Client: A phenylalanine on one of the target's strands lies against both helices of my 87-residue minibinder. The target is a bacterial dihydrofolate reductase.

Target sequence: MKSIVVAYDMERTIGRDNDIPWAGKIPADMRHFKELTEGTSVIMGRNTWDSIPEAYRPLPRRQNIVVSLTQQAFKGALAAQSLEEAFSLAEHEIMVIGGAQIYAQALPLVDRVYATEINTHTEGGDTFFPELPSAEWYVDEAEMHLPEGKNLLPYNFFTYLRHDPLES

Starting binder: MSKEERKAIIIIYLLFAIAMELLKIARERGADSEIKRELYGLVNQLRDFRRSLYRSGFHDPSKLSSFARRFAKMLAKLFKKLKKKKR

Structure prediction before any mutation:
């Protein structure tokens, strides 16, 4: 099974000026990401790899795979020239973790989206996750959270599964 | 976050919690695909309503209360179907 792991706001914003608009405001989502991805093969684009502080990359306890047409080496990670090559290199369950171009390419190919939907608006958002049409995707799990403790915004963990046309 | 927004979010979140619990029960009891599909449809309606409230603001409490009453009735009907199908 191939999955996407993503966090976005109410307009599906995932970025603004190469930054995560809610960074540091929802530590529960950082734990959620870690819990979903530990022991898996994480696939990301070059820009997402570069956005991880050097002290924290490769993401520990995960097989890191970076998709890039031009760069052939990443310290502690495997390089792939395409998403399809990255899938073939994966030794564990596949988790696609961004960025926007990789999400757009992966969405037709995955069976599941782990989405954190954050109740906020990002002024000046410039990078978005694609729409998940209800004709193609359904909510399998939802875990809803109000702001509490260090979590400054409401955040909601959805699991979307692709419809099986034969079962619907 | 305004007081009205917080109240609306709490109500929406409670409806999600109930709907997801019914879906869990339906899976554990092996409910037929029609009942599960109806539950998935209700969850999608709730997700869409949540998004519409956020986009339009929270200044019409009759919209939320009307939706919540209808949604709760639909959940109750599906729960009754789950009880009958289990026997």
């Amino acid at each position: 099974m191939k999955s996407i792991v993503v966090a976005y706001d109410m307009e599906r914003t995932i970025g603004r000026d190469n930054d995560i608009p809610w960074a540091g405001k929802i530590p529960a989502d950082m734990r959620h990401f870690k819990e979903l991805t530990e022991g898996t093969s994480v696939i990301m684009g070059r820009n997402t790899w570069d956005s991880i502080p050097e002290a924290y990359r490769p993401l520990p306890r995960r097989q890191n795979i970076v998709v890039s047409l031009t760069q052939q080496a990443f310290k502690g990670a495997l390089a792939a020239q395409s998403l399809e090559e990255a899938f073939s290199l994966a030794e564990h369950e596949i988790m696609v973790i961004g960025g926007a171009q990789i999400y757009a390419q992966a969405l037709p190919l995955v069976d599941r989206v782990y989405a954190t939907e954050i109740n906020t608006h990002t002024e000046g958002g410039d990078t978005f996750f694609p729409e998940l049409p209800s004709a193609e995707w359904y909510v399998d799990e939802a875990e809803m959270h109000l702001p509490e403790g260090k979590n400054l915004l409401p955040y909601n963990f959805f699991t979307y599964l692709r419809h099986d046309p034969l079962e619907s | 976050m305004s007081k009205e927004e917080r109240k609306a979010i709490i109500i929406i979140y409670l409806l999600f919690a109930i709907a997801m619990e019914l879906l869990k029960i339906a899976r554990e009891r092996g409910a037929d695909s029609e009942i599960k599909r109806e539950l998935y449809g209700l969850v999608n309606q709730l997700r869409d309503f949540r998004r519409s409230l956020y986009r339009s603001g929270f200044h019409d409490p009759s919209k939320l209360s009307s939706f919540a009453r209808r949604f709760a009735k639909m959940l109750a009907k599906l729960f009754k179907k789950l009880k009958k199908k289990k026997r």

How does the binder sit?

Consultant: That residue is the target's Phe158, met by Phe16 from the binder's first helix and Arg50 from its second. The helices cover the target's strand around Val139 to Met144 and reach over to Met10 and Glu117. Every structure and binding effect here is predicted, not measured. Each variant is compared with the parent, the best design so far.

Client: Does Ser33Arg + Arg51Tyr weaken the interaction with the target?

Consultant: No, it is predicted to tighten. On the second helix, binder Arg51 gives up a salt bridge to the target's Glu117, but tyrosine hydrogen-bonds to that glutamate and also rests against Met10, plausibly suiting a spot that is both polar and greasy. Ser33 has no steady contact, and arginine there only grazes the target's Leu166 and Glu167. This pair alone cannot assign the credit. Both replacements enter the parent.

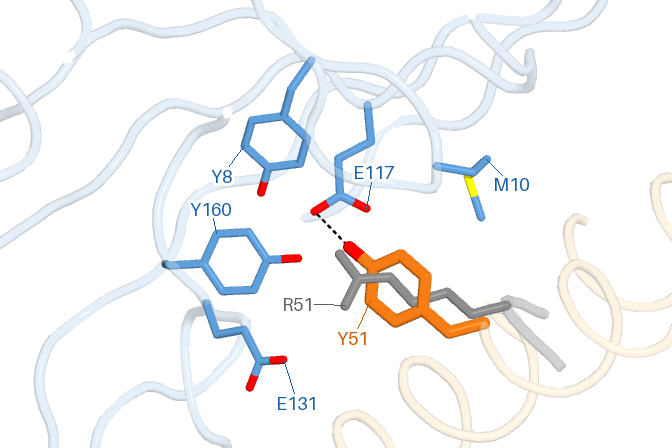
Arg51Tyr near the target's Met10 and Glu117, with the old side chain gray, the new one orange and target residues blue. Here and below, any dashes link polar atoms that lie close in one sampled model; the discussion ignores those that don't recur across predictions.

Client: Is complex formation favoured or disfavoured by Asn44Leu + Arg47Lys?

Consultant: Disfavoured, in the prediction. Both sit midway along the second helix. Asn44 touches the target's Ser134 and hydrogen-bonds to the Val139 backbone, while leucine merely brushes Val139. Arg47 hydrogen-bonds to the target's Tyr160 and Leu132 backbone, while lysine only leans on Tyr160. Either loss of polar anchoring could matter. The parent stays.

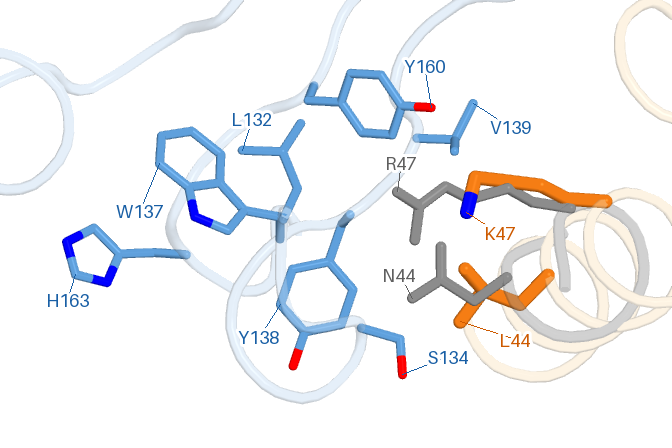
Asn44Leu and Arg47Lys near the target's Leu132, Ser134, Val139 and Tyr160.

Client: Summarise the binding consequence of Tyr40Phe + Tyr54Val.

Consultant: Reduced binding is predicted. At binder position 40, phenylalanine keeps the contact with the target's Tyr138 and adds Leu166, but lacks the hydroxyl that bonds to Asp140. Near the end of the same helix, Val54 still meets the target's Met10 but cannot make tyrosine's hydrogen bonds to the Thr120 and His121 backbone. Either missing hydroxyl might be responsible, and both tyrosines stay.

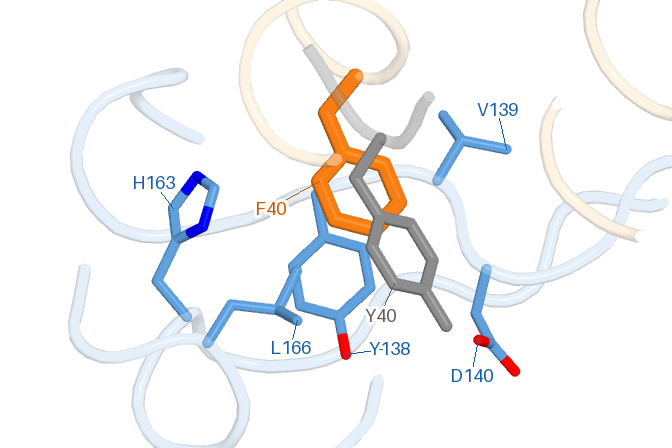
Tyr40Phe beside the target's Tyr138, Asp140 and Leu166.

Client: Does Arg37Asn + Tyr40Glu loosen the complex?

Consultant: Yes, the modelled interaction weakens. Binder Arg37, on the second helix, just reaches the target's Glu167, and asparagine holds no steady contact. Glu40 still lies against the target's Tyr138 but loses the bond to Asp140. Together they make the binder more negative beside acidic target residues, a possible cause. Neither is kept.

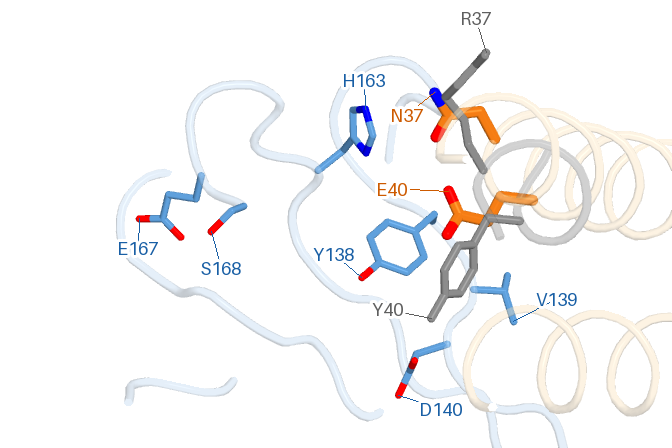
Arg37Asn and Tyr40Glu near the target's Tyr138, Asp140 and Glu167.

Client: Is the complex favoured or disfavoured by Tyr40Asn alone?

Consultant: Disfavoured, as computed. Asparagine only skims the target's Tyr138 and nearby residues, and the Asp140 hydrogen bond goes, as does binder Asn44's bond to the Val139 backbone. In this parent, the small amide seems a poor substitute for the ring, so Tyr40 stays.

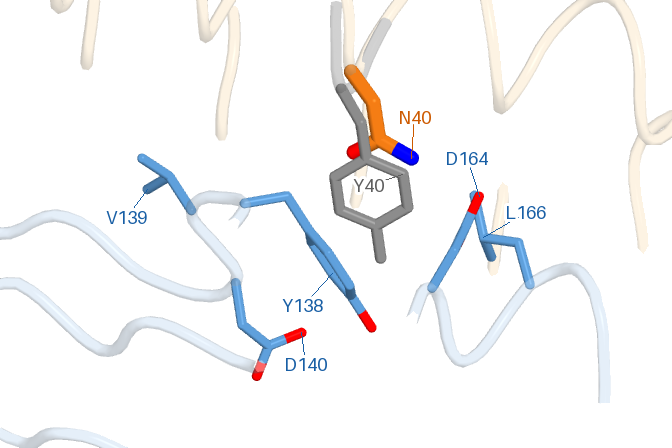
Tyr40Asn beside the target's Tyr138, Val139 and Asp140.

Client: What does Met20Tyr mean for binding?

Consultant: Greatly reduced binding, by prediction. Met20, on the first helix, lies across the target's Glu141 and Ala142. Tyrosine adds Asp140, but binder Phe16 loses Ala142 and Arg47 loses its hydrogen bond to Tyr160. I infer that the rigid ring is too bulky and disturbs the surrounding fit. The parent is unchanged.

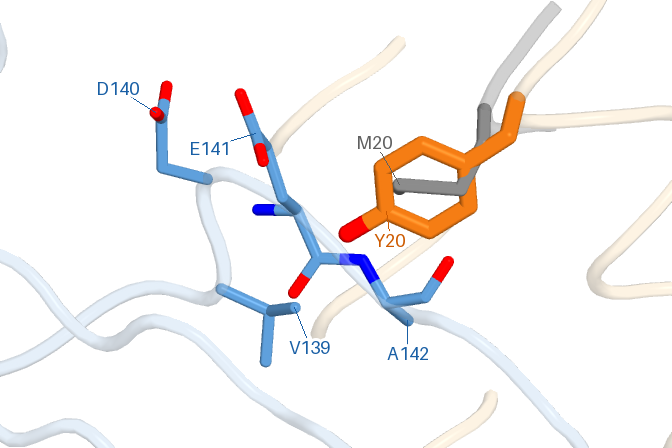
Met20Tyr against the target's Asp140, Glu141 and Ala142.

Client: Does the reversion Arg33Ser weaken the interaction?

Consultant: No, the predicted interaction is essentially unaffected. Serine touches and hydrogen-bonds to the target's Glu167, replacing arginine's glancing contacts with Leu166 and Glu167. This variant is the starting binder with only Arg51Tyr, so that replacement appears to explain the earlier gain. Arg33 remains in the parent.

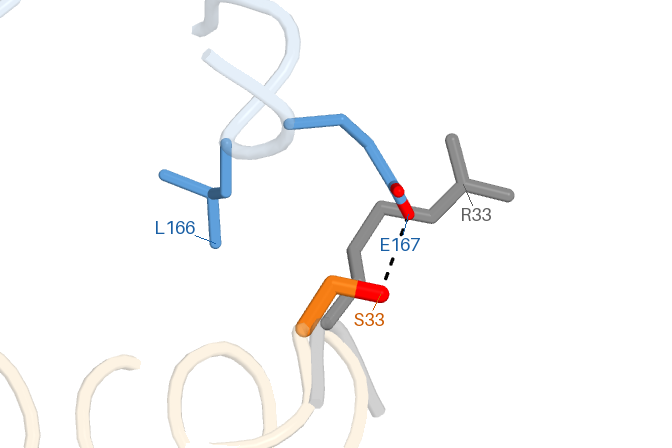
Arg33Ser near the target's Leu166 and Glu167.

Client: Does Met20Ala favour or disfavour complex formation?

Consultant: The prediction strongly disfavours it. Alanine loses the target's Glu141 and scarcely reaches Ala142. Binder Phe16 also loses Ala142, and the hydrogen bonds from Tyr13 to Asn119 and from Tyr40 to Asp140 disappear. A methyl group probably leaves too much space unfilled, and it is not adopted.

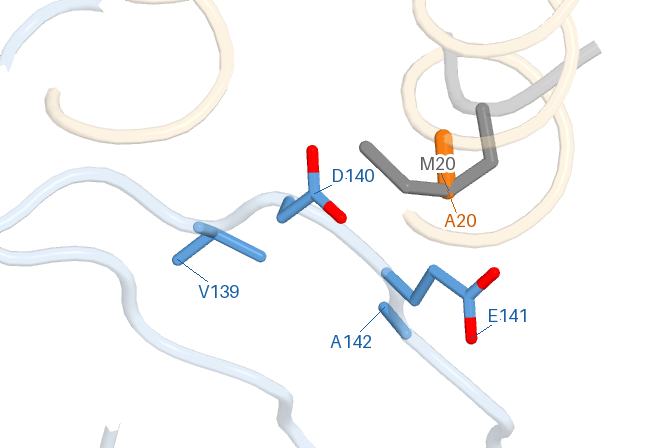
Met20Ala beside the target's Glu141 and Ala142.

Client: Sum up the effect of Met20Leu on binding.

Consultant: Enhanced binding is expected. Methionine covers the target's Glu141 and Ala142, whereas leucine settles along Val139, Asp140 and Glu141. Elsewhere, binder Met1 and Arg6 gain Leu146, while Tyr13 lets go of Asn119, His145 and Leu146. A medium, branched hydrophobic side chain seems to fill the space without a ring's bulk. This becomes the parent.

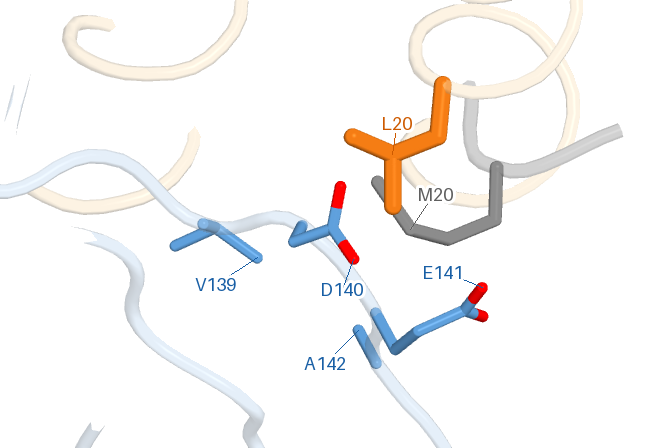
Met20Leu along the target's Val139, Asp140 and Glu141.

Client: Is the interaction weakened by Tyr13Asn + Arg47Lys?

Consultant: Yes, and the predicted loss is large. Tyr13, on the first helix, covers the target's Glu143 and Met144, and asparagine keeps only Met144. Lys47 hydrogen-bonds to the target's Tyr160 but loses Leu132, while binder Tyr51 loses its bond to Glu117. Both helices give up contacts, so I cannot blame one replacement. The parent stands.

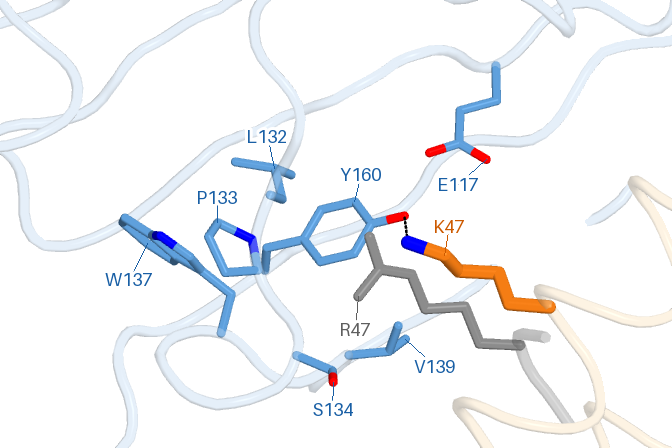
Arg47Lys near the target's Glu117, Leu132 and Tyr160.

Client: Is complex formation helped or hindered by Ala19Met?

Consultant: Greatly hindered, according to the prediction. Neither side chain at this first-helix position has a steady target contact, so direct contacts do not explain it. Binder Phe16 loses the target's Ala142, and Leu20 trades Asp140 for Ala142. Perhaps the extra bulk shifts the binder's own helices. Ala19 stays.

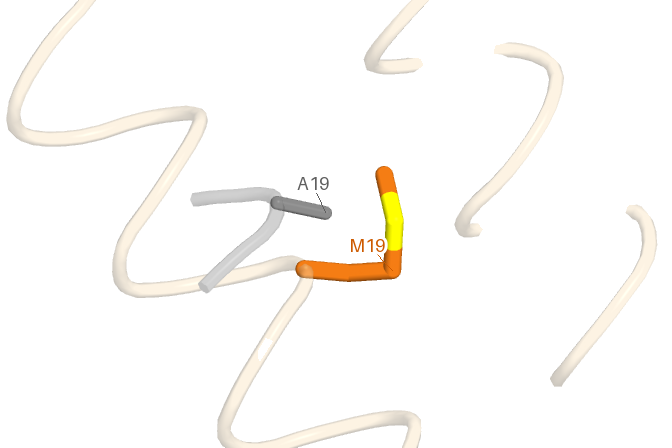
Ala19Met, with no target residue close enough to be drawn.

Client: Summarise what Glu5Leu + Leu20Phe does to binding.

Consultant: Predicted binding is much reduced. Glu5, early in the first helix, lightly touches the target's Asn119 and Pro154, and leucine has no steady contact. Phe20 keeps leucine's partners and adds Ala142, but binder Met1 and Arg6 lose Leu146, and Ile12 loses Met144. That echoes the result with tyrosine at 20, though Glu5Leu may contribute. Neither is carried forward.

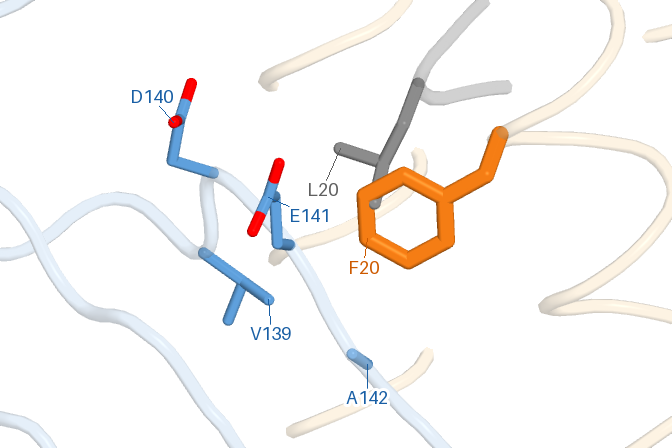
Leu20Phe over the target's Val139, Asp140, Glu141 and Ala142.

Client: Does Tyr40Asn + Arg47Lys weaken the interaction?

Consultant: Yes, sharply, in the model. Asn40 hardly meets the target's Tyr138, where tyrosine sits snugly. Lys47 lies against Val139 and Tyr160 without arginine's bond to the Leu132 backbone, and binder Asn44 loses Ser134. The second helix seems to lose its hold at neighbouring turns. The parent stays.

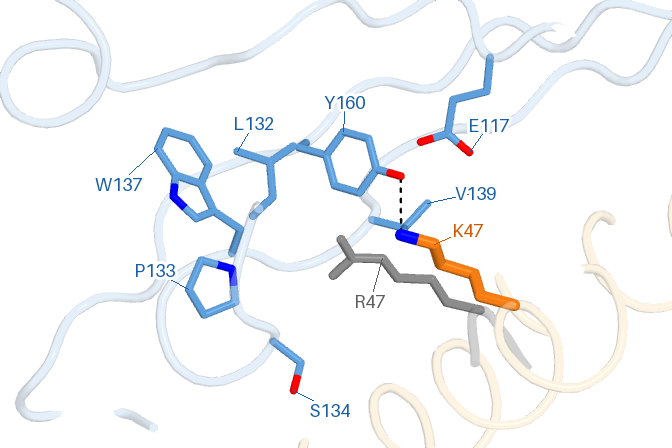
Arg47Lys among the target's Leu132, Ser134, Val139 and Tyr160.

Client: Is the complex favoured or disfavoured by Met1Pro + Tyr40Asn?

Consultant: Neither; predicted formation is about the same. At the binder's N-terminus, proline keeps the target's Pro147 and exchanges Leu146 for Pro154. Asn40 again makes only faint contact with Tyr138. Proline may compensate, or Tyr40 may matter less in this parent, where it has no bond to Asp140. The parent is retained.

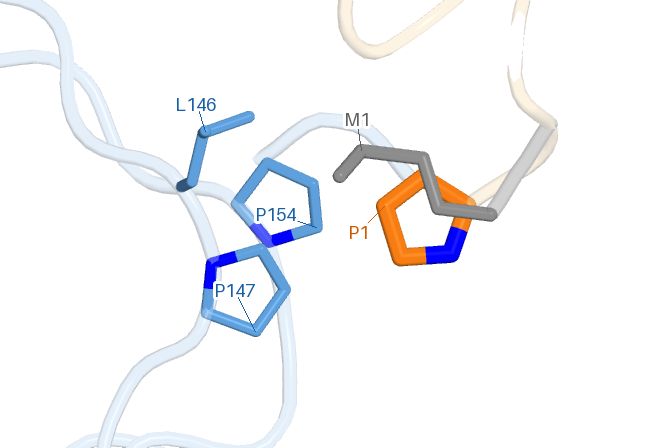
Met1Pro near the target's Leu146, Pro147 and Pro154.

Client: What is the binding consequence of Arg47Lys alone?

Consultant: Reduced binding is computed. Arginine nestles against the target's Leu132 and Tyr160 and hydrogen-bonds to the Leu132 backbone. Lysine only brushes those residues and Val139, and binder Asn44 loses Ser134. The charge is the same, so the reach and hydrogen bonding of arginine's flat guanidinium group probably matter. Every Lys47 variant lacks that backbone bond. Arg47 stays.

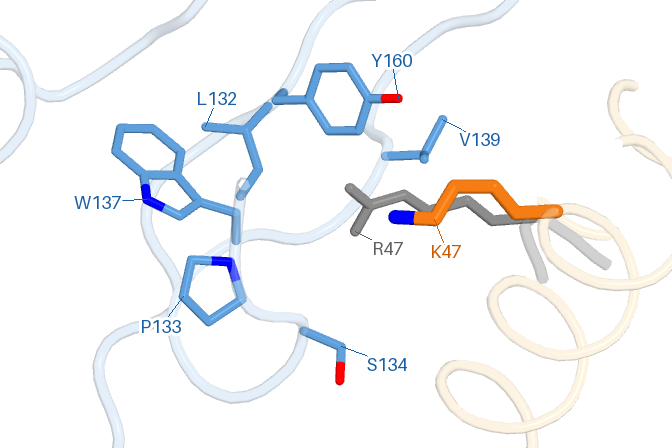
Arg47Lys near the target's Leu132, Val139 and Tyr160.

Client: Which design is best overall?

Consultant: The one carrying Met20Leu + Ser33Arg + Arg51Tyr. It is predicted to bind better than the starting binder, with a confidently modelled interface.

Final binder: MSKEERKAIIIIYLLFAIALELLKIARERGADREIKRELYGLVNQLRDFRYSLYRSGFHDPSKLSSFARRFAKMLAKLFKKLKKKKR

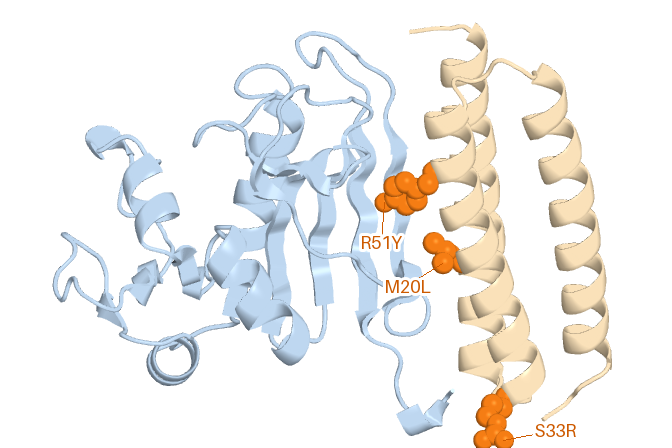
The whole final complex, with the target pale blue, the binder pale orange and side chains that differ from the start as orange spheres.

Client: What does this target want from a binder?

Consultant: On the first helix, the predictions favour a medium hydrophobic side chain at 20, with leucine the best tried against the target's Val139 to Glu141. Tyr13 and Phe16 cover the target's Met144, and Phe16 also reaches Phe158, though neither is tested alone.

On the second helix, they favour arginine at 47 for the target's Leu132 backbone and Tyr160, and tyrosine at 51 for Met10 and Glu117. Binder Arg50, never varied, supplies a salt bridge to Glu117. Tyr40 is the safer choice against the target's Tyr138, and Asn44 and Tyr54 are worth keeping on the evidence of paired replacements. Position 33 accepts serine or arginine.

The predictions argue against alanine or an aromatic ring at 20, lysine at 47, and methionine at 19, even though that position makes no steady contact with the target.